The target was a phage tail assembly chaperone, with the sequence: MKDLLNTSAALDDLLMDEDVLTNGRWIRPDPDRDLRILTKPLGDDYTDMQARLQRKAAQGFGGDTSRLPAAQKRQINAKCLIKHALVNVENCVIGGQELDFDAFCALIQEPRGQKLLGLAFIAANMATDADADELKEAEGN

The starting antibody Fv (chains numbered sequentially, heavy and light residues prefixed H: and L:, target residues unprefixed) was: VH: QITLKESGPTLVKPTQTLTLTCTFSGFSDSTNGMKASWIRQPPGKALEWLASIYSLDVKFYNPSLKSRLTVTKDTSKNQVVLTMTNMDPVDTATYYCARIHRGTLDYWGQGTLVTVSS VL: DIQMTQSPSSLSTSVGDRVTITCRASQDISIDLAWYQQKPGKAPKLLIYDASNLQSGVASRFSGSGSGTDFTFTISSLQPEDVATYFCQQGDYSSRTFGQGTKLEIK

Structure prediction before any mutation:
Amino acid sequence: MKDLLNTSAALDDLLMDEDVLTNGRWIRPDPDRDLRILTKPLGDDYTDMQARLQRKAAQGFGGDTSRLPAAQKRQINAKCLIKHALVNVENCVIGGQELDFDAFCALIQEPRGQKLLGLAFIAANMATDADADELKEAEGN
Amino acid sequence: QITLKESGPTLVKPTQTLTLTCTFSGFSDSTNGMKASWIRQPPGKALEWLASIYSLDVKFYNPSLKSRLTVTKDTSKNQVVLTMTNMDPVDTATYYCARIHRGTLDYWGQGTLVTVSS
Amino acid sequence: DIQMTQSPSSLSTSVGDRVTITCRASQDISIDLAWYQQKPGKAPKLLIYDASNLQSGVASRFSGSGSGTDFTFTISSLQPEDVATYFCQQGDYSSRTFGQGTKLEIK
């Protein structure tokens, strides 16, 4: 029984934390920057909304979402992140001004915010993977 | 405590350009606190969103009115300014400015009635 | 783009009664819904944000619930000062859409 409880054989790192699923986790998506994003993992609600919005946008292409312009796909992704993943932001400093969450969400919907949108998407993906990585870091390192 | 006040003309003629100013006061944050939306309400009718402005001059407009609207801000005067071109009698409404906070409109100005008639 | 359908359009009830108003969104808006109170001749006042969170300084008889497309606003015990029109609003950083309103009267 004790050998079956050995942490090297356990699958605890594969379980999603219920608190993270509900409240999100602070993620630093770029280790060279102080930017931190509080975000939930990407889930079914994100995927379902994305599919619905893409299908509606593709009506002019016979429903073929592969024909949507890249800019339109990015804007759909931004809306889905804002609705179903992003919770807060810290240390978002641009032009000597710290942006709050409202300004961050507004900016990532504009073309000039495209790289920040990329970091927001990275942070949401890391929130899923960071659960596993954080458990491994606490155990080994 | 924060307050907002709309100012500008109360009567404009058709085809003229309307300029409204929203002045923020009681405000301690000079950089992020001037996030605002402009909303109008025709007499007895529903509220209609016109435009929003955020930090770094990030702006959004009601698509049905976008060609007629410009929103700007002057942080040195604590002002947000709405310009609406080619006014028509159907644009008669009370015009409000409201502060954006956490995606909602938590403080509203008292509103200013703008009448468009000959 | 997102339509907000609010019901009923008007309601007449007695002091002390429970009041229920609903909003339906034409598509999933998660919890990004606010409720406002507007008294005649006055600007709207925020009551509820994020579907269920009571704004600071708002009486505890007001509450909200729901997520996705169906939302409910409740006054647990109607007071005379609650006579007003109530609006829902979906909160999108790129746009905002208001419900048509519910006129609440005391009978």

Nothing was measured in the laboratory: all structures were predicted, and each effect was judged by computation.

The first step combined H:Gly103→Pro in CDR-H3 with L:Asp92→Glu in CDR-L3. With both applied, predicted binding was maintained. Proline, which has no amide hydrogen and restricts the main chain, lost the backbone hydrogen bond that glycine had made to Asp102. Glutamate preserved the negative charge and the salt bridge to Lys79. The pair offered no net advantage, and the starting design remained the parent sequence.

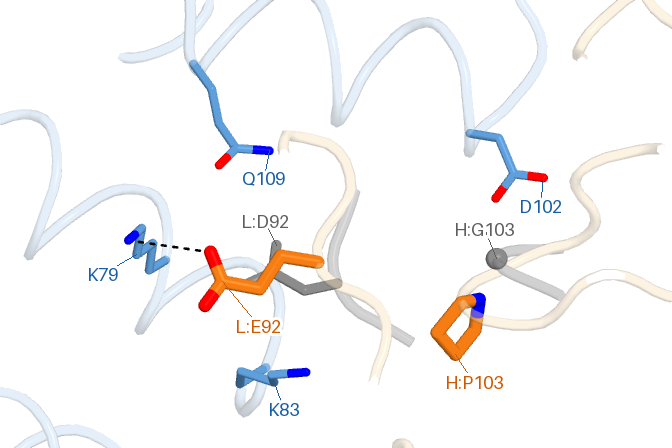
H:Gly103→Pro and L:Asp92→Glu, with old side chains in gray, new ones in orange, and target residues Lys79, Lys83, Asp102 and Gln109 in blue. Throughout, dashed lines are the polar contacts of just the one model drawn; the text counts only contacts that most of the models share.

In the second step, the L:Gln90→Asp variant, altered in CDR-L3, was predicted to bind more tightly than the parent sequence. The glutamine had only grazed Lys83, the aspartate made no lasting contact with the target, and the backbone hydrogen bond from H:Gly103 to Asp102 disappeared. The contacts therefore did not explain the gain, although extra negative charge may have suited a loop facing Lys79 and Lys83. The mutation was retained.

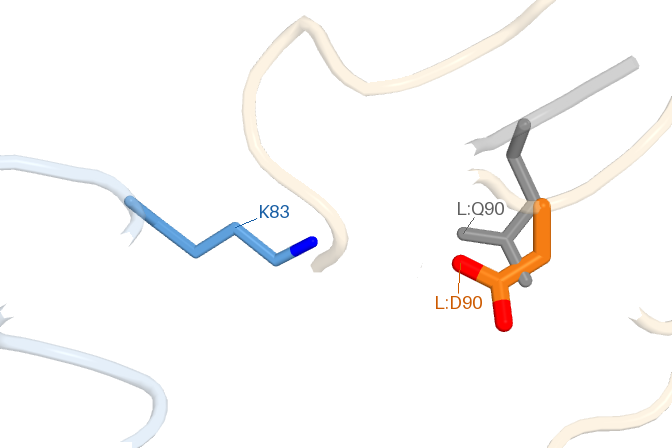
L:Gln90→Asp, shown with target residue Lys83.

The third step introduced H:Gly103→Leu in CDR-H3, and computed affinity worsened. Neither residue engaged the target consistently, but contacts were lost elsewhere: H:Phe60 no longer lay against Glu110, L:Gln27 left Leu53, and L:Asp92 lost a salt bridge to Lys83. In this sequence background, the bulkier residue may have shifted how both chains sat on the target. The mutation was not kept.

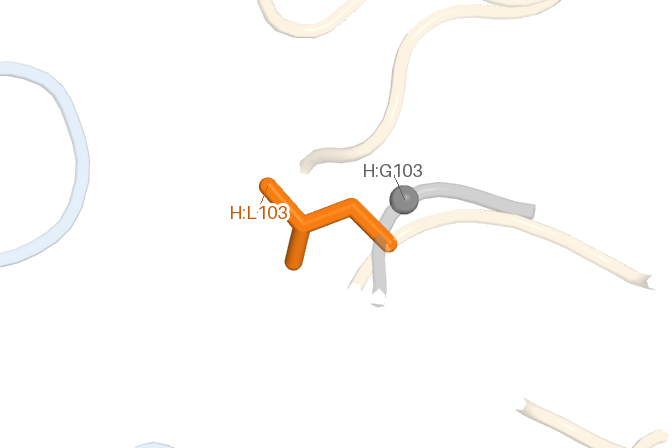
H:Gly103→Leu, with no target residue near enough to be drawn.

The fourth step made H:Leu56→Ile in CDR-H2, a variant expected to bind less strongly. Leucine had rested against Ile94 and Leu99, two hydrophobic loop residues of the target, while its backbone hydrogen-bonded to Arg112. Isoleucine instead touched Gln97 and formed a backbone hydrogen bond to it. Other contacts rearranged as well: H:Asp57 took over the bond to Arg112, H:Asn32 lost its bond to the Glu98 backbone, and CDR-L1 shifted against Met49 and Leu53. Branching closer to the main chain probably fitted the hydrophobic patch poorly, and leucine stayed.

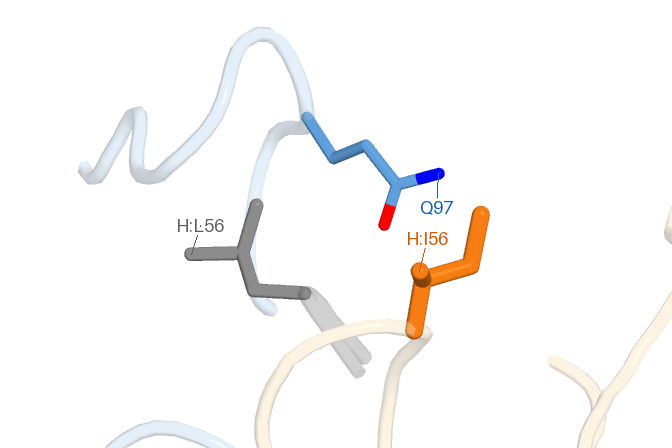
H:Leu56→Ile beside target residue Gln97, with the old binder superimposed on the new pose.

For the fifth step, which paired H:Leu105→Phe in CDR-H3 with L:Arg96→Phe in CDR-L3, the prediction was that binding improved. Neither position held a stable contact with the target before or after. Elsewhere, however, L:Asp28 gained a hydrogen bond to His84, and the backbones of L:Gly91 and L:Asp92 bonded to Lys83 and Gln109 respectively, while the salt bridge from L:Asp92 to Lys83 was lost. Such positions usually lie where the two variable domains meet, so the aromatic rings may have braced the loops from behind. Removing a positive charge could also have helped. The individual contributions were not separated, and both mutations entered the parent sequence.

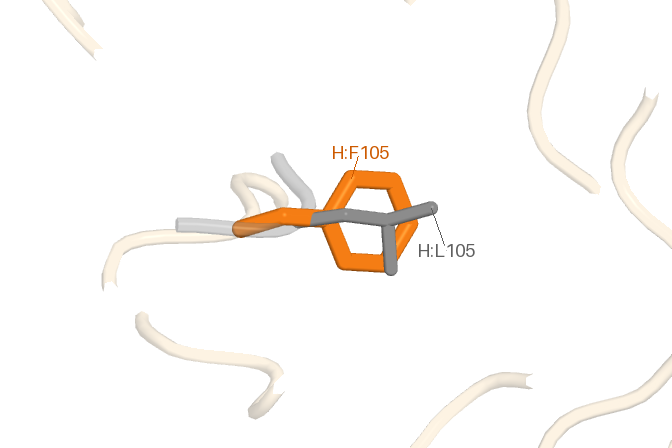
H:Leu105→Phe, with no target residue within drawing distance.

With L:Tyr93→Leu applied to CDR-L3 in the sixth step, modelled binding was reduced. Tyrosine had spanned the helical residues Ile82, Asp102, Cys105 and Ala106 and had hydrogen-bonded to Asp102. Leucine, lacking both ring and hydroxyl, reached only Asp102 and Cys105 and made no such bond. Hydrogen bonds from L:Asp28 to His84, and from L:Ser30 and L:Gly91 to Lys83, also vanished, which suggested that the tyrosine helped seat the surrounding light-chain loops. The mutation was discarded.

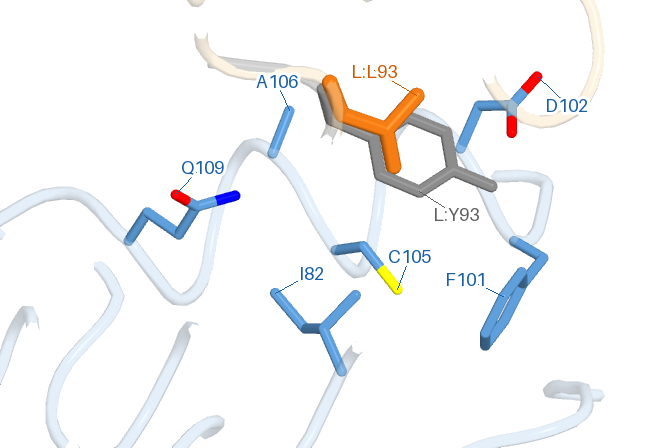
L:Tyr93→Leu among target residues Ile82, Phe101, Asp102, Cys105, Ala106 and Gln109.

In the seventh step, the CDR-H3 variant H:Arg102→Lys was predicted to bind about as tightly as the parent sequence. Lysine kept the backbone hydrogen bond to the target's Asp102, but gave up arginine's hydrogen bond to the Val87 backbone and its contact with Phe101. Those side-chain interactions apparently added little, at least while the positive charge and the backbone bond remained. Arginine was left in place.

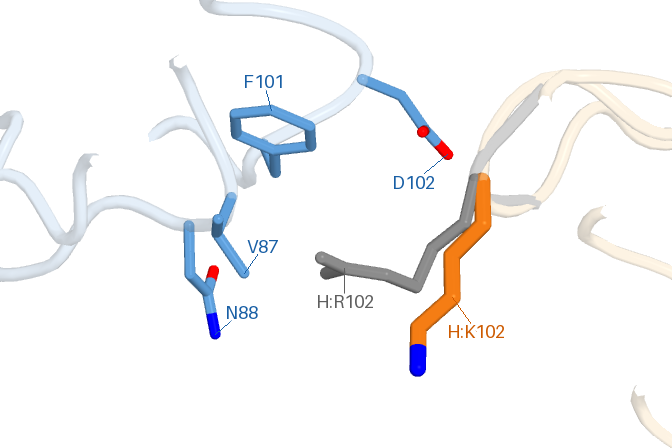
H:Arg102→Lys with target residues Val87, Asn88, Phe101 and Asp102.

The eighth step placed L:Ser30→Thr in CDR-L1, and computed affinity fell. Serine had lain against Lys83 and hydrogen-bonded to its backbone. Threonine touched both Lys83 and His84 but lost that bond, while L:Asp28 lost its own bond to His84 and H:Lys35 sat less closely against Asp100. The added methyl group seemed to crowd a spot where polar groups needed to approach the helix closely. The parent sequence was unchanged.

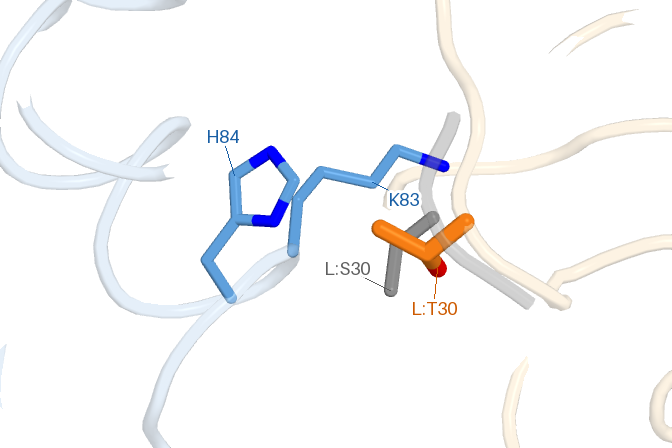
L:Ser30→Thr next to target residues Lys83 and His84.

The ninth step produced H:Lys35→Arg in CDR-H1, a variant expected to bind more weakly. Like lysine, arginine lay against Asp100 and Asp102 and formed salt bridges with both. The difference appeared in the other chain, where L:Tyr93 lost its hydrogen bond to Asp102. The broader guanidinium group may have disturbed the geometry around this shared aspartate, so that conserving the charge was not enough. Lysine was kept.

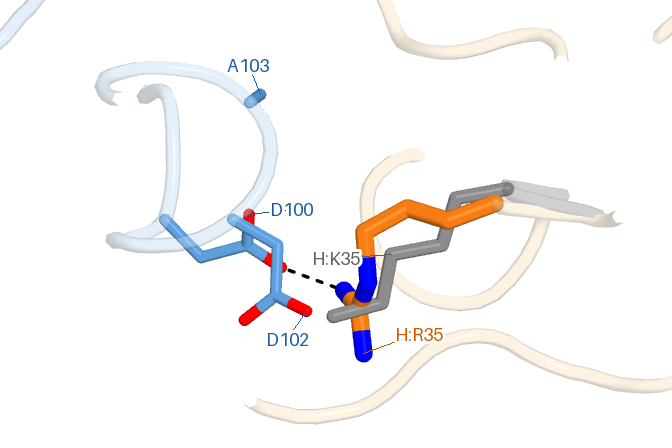
H:Lys35→Arg with target residues Asp100, Asp102 and Ala103.

For the tenth step, which joined H:Val58→Ile in CDR-H2 to L:Ser30→Arg in CDR-L1, the prediction was that binding deteriorated. Isoleucine preserved valine's contacts with Ala106 and Leu107 but not the one with Glu110. Arginine kept the hydrogen bond to the Lys83 backbone and extended onto His84, which again lost its bond to L:Asp28. This echoed the threonine variant and hinted that larger residues at L:30 interfered with that bond, although neither mutation could be blamed alone. Both were dropped.

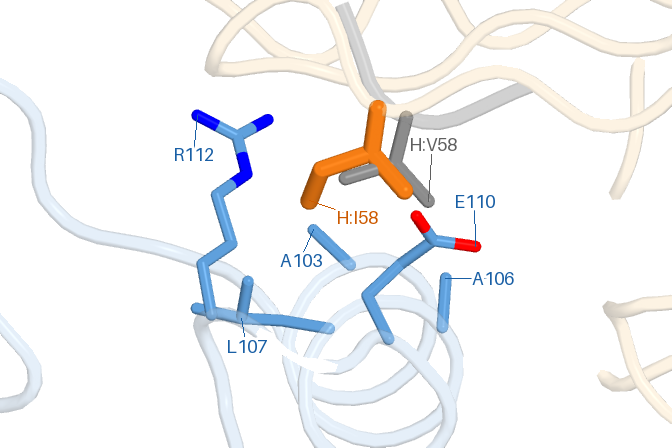
H:Val58→Ile with target residues Ala103, Ala106, Leu107, Glu110 and Arg112.

With H:Gly103→Leu applied to CDR-H3 of the current parent sequence in the eleventh step, predicted binding was enhanced. Glycine had been in marginal contact with Asp102, and leucine merely brushed Lys83 and Asp102. Meanwhile H:Thr31 came to rest against Gln97, and H:Tyr54 lost contact with Asp102. These small changes did not readily account for the gain. The same mutation had been unfavorable in the third step, and the backgrounds differed only by H:Phe105 and L:Phe96, so that pair had presumably reshaped the surroundings to accommodate leucine. This time it was adopted.

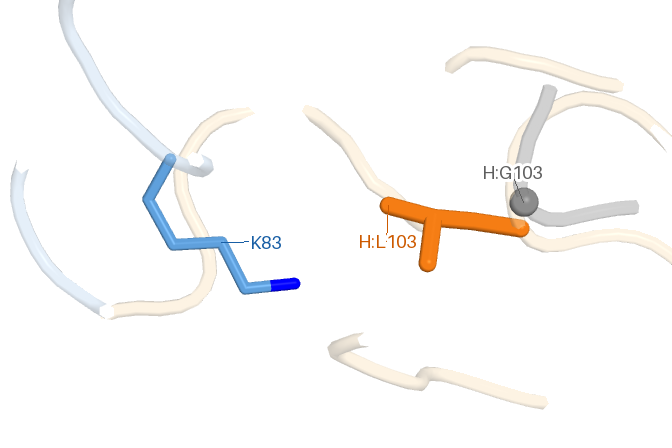
H:Gly103→Leu, shown with target residue Lys83.

In the twelfth step, the variant carrying H:Val58→Thr in CDR-H2 and L:Asp32→Ser in CDR-L1 was modelled as binding about as tightly as the parent sequence. Threonine, shaped like valine but bearing a hydroxyl, gave up Leu107 and formed hydrogen bonds to Glu110 and Arg112. Serine stayed against Lys83 but could not reproduce aspartate's salt bridge. A gain at one site may have offset a loss at the other, or both may have been unimportant. Neither mutation was retained.

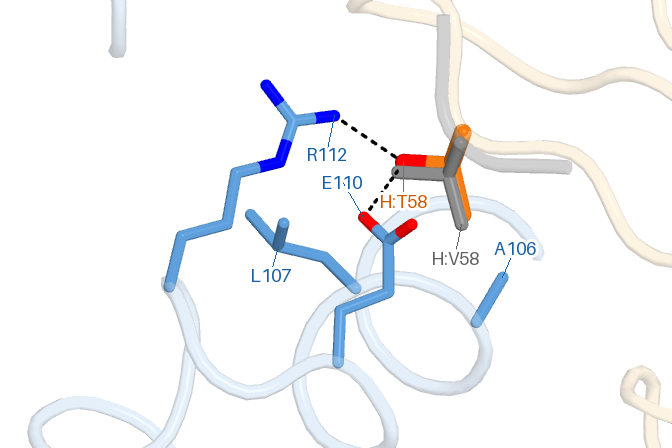
H:Val58→Thr with target residues Ala106, Leu107, Glu110 and Arg112.

The thirteenth step introduced L:Asp92→Trp in CDR-L3, and computed affinity was essentially unchanged. The salt bridge to Lys79 was lost, as was the hydrogen bond from L:Ser94 to that lysine. In exchange, tryptophan spread across Met49, Lys79 and Lys83 while keeping the backbone bond to Gln109, and L:Asp28 also reached Met49. Methionine and the aliphatic stems of lysines offer nonpolar surface, and covering it plausibly compensated for the lost polar interactions. Aspartate remained in the parent sequence.

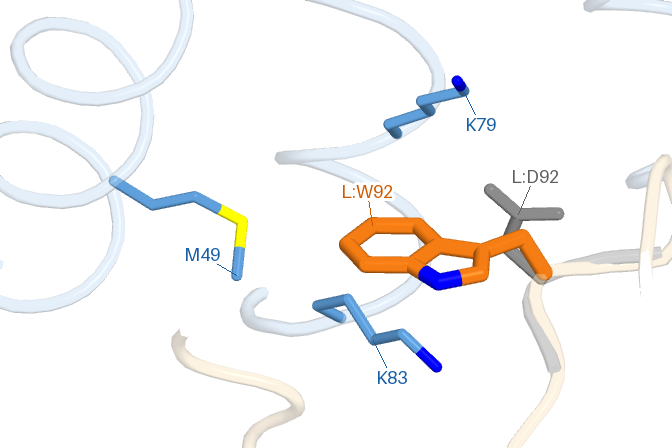
L:Asp92→Trp with target residues Met49, Lys79 and Lys83.

The fourteenth step made H:Asn32→Asp in CDR-H1, a variant expected to bind about as strongly as the parent sequence. Asparagine had hydrogen-bonded to the backbones of Glu98 and Asp100 and lain along Leu99 and Asp100. Aspartate lost these interactions and brought a negative charge close to Asp100, while H:Thr31 parted from Gln97. The contacts suggested a penalty and so did not explain the neutral result. The mutation was not adopted.

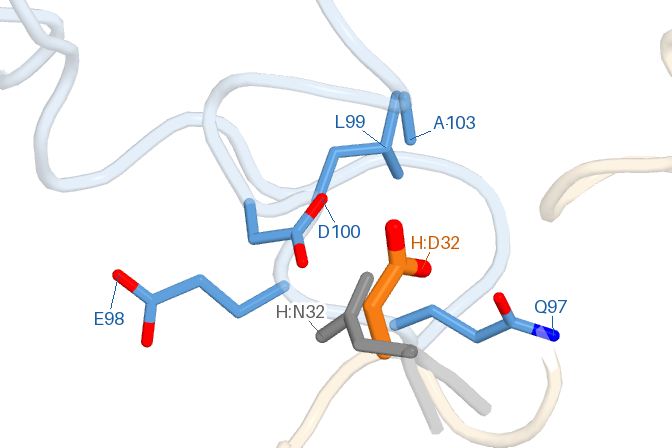
H:Asn32→Asp with target residues Gln97, Glu98, Leu99, Asp100 and Ala103.

For the fifteenth step, which combined H:Thr31→Ala with H:Asn32→Asp in CDR-H1, the prediction was that binding held steady. The shorter alanine scarcely reached Gln97, against which threonine had rested. Aspartate again lacked asparagine's hydrogen bonds and sat against the like-charged Asp100. Together with the preceding step, this implied that the hold of these two positions on the target's loop contributed little. The parent sequence stood.

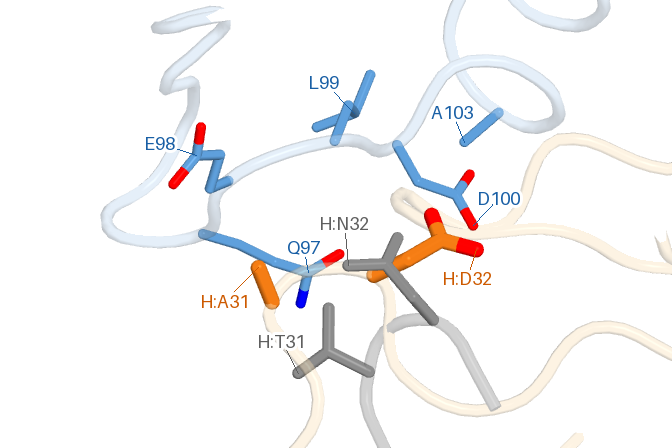
H:Thr31→Ala and H:Asn32→Asp with target residues Gln97, Glu98, Leu99, Asp100 and Ala103.

With L:Tyr93→Val applied to CDR-L3 in the sixteenth step, modelled binding was reduced. Valine still touched Cys105 and Ala106 but lost Ile82 and all interaction with Asp102. Although H:Tyr54 regained contact with that aspartate, H:Arg102 let go of Asn88 and Phe101, and L:Ser30 lost its bond to the Lys83 backbone. As with leucine, a smaller aliphatic side chain appeared unable to replace tyrosine's combination of reach and hydrogen bonding, and the mutation was rejected.

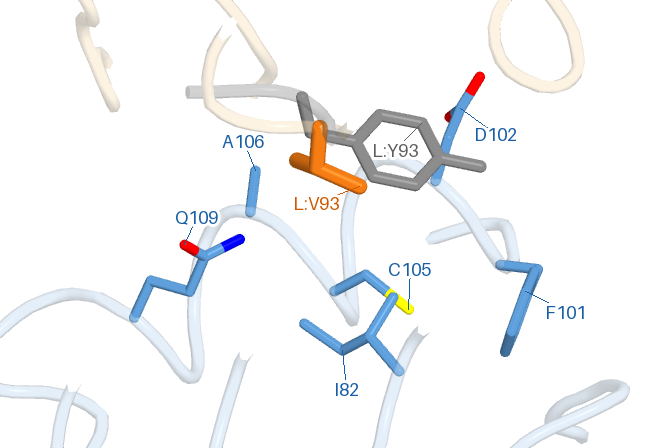
L:Tyr93→Val among target residues Ile82, Phe101, Asp102, Cys105, Ala106 and Gln109.

The best design thus carried L:Gln90→Asp, H:Leu105→Phe, L:Arg96→Phe and H:Gly103→Leu. It was predicted to bind far better than the starting design, and its interface was modelled with confidence. Its sequence was: VH: QITLKESGPTLVKPTQTLTLTCTFSGFSDSTNGMKASWIRQPPGKALEWLASIYSLDVKFYNPSLKSRLTVTKDTSKNQVVLTMTNMDPVDTATYYCARIHRLTFDYWGQGTLVTVSS VL: DIQMTQSPSSLSTSVGDRVTITCRASQDISIDLAWYQQKPGKAPKLLIYDASNLQSGVASRFSGSGSGTDFTFTISSLQPEDVATYFCQDGDYSSFTFGQGTKLEIK

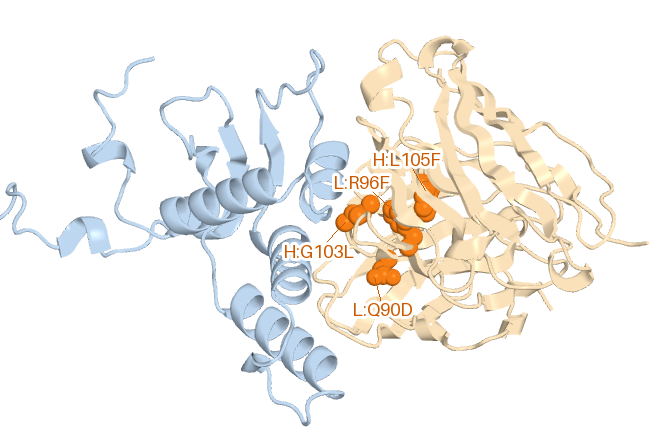
The whole final complex, with the target in pale blue, the binder in pale orange and the side chains that differ from the start as orange spheres.

Overall, the predictions favored a binder organized around the target's acidic Asp100 and Asp102, its basic Lys79 and Lys83, and the neighboring nonpolar surface. They preferred tyrosine at L:93 to reach from Ile82 to Ala106 and bond to Asp102, lysine at H:35 to pair with the aspartates, leucine at H:56 against Ile94 and Leu99, and a small serine at L:30 beside Lys83 and His84. Acidic residues at L:32 and L:92 met the lysines, although tryptophan served about equally at L:92, and H:31, H:32 and H:102 tolerated the replacements tried.

The predicted gains came from CDR3 positions with little or no direct target contact: aspartate at L:90, the phenylalanines at H:105 and L:96 taken together, and leucine at H:103 once that pair was present. The predictions argued against that leucine without the pair, against smaller aliphatic residues at L:93, and against added bulk at L:30. They also disfavored arginine at H:35 and isoleucine at H:56, where exact shape appeared to matter even when charge or hydrophobicity was conserved.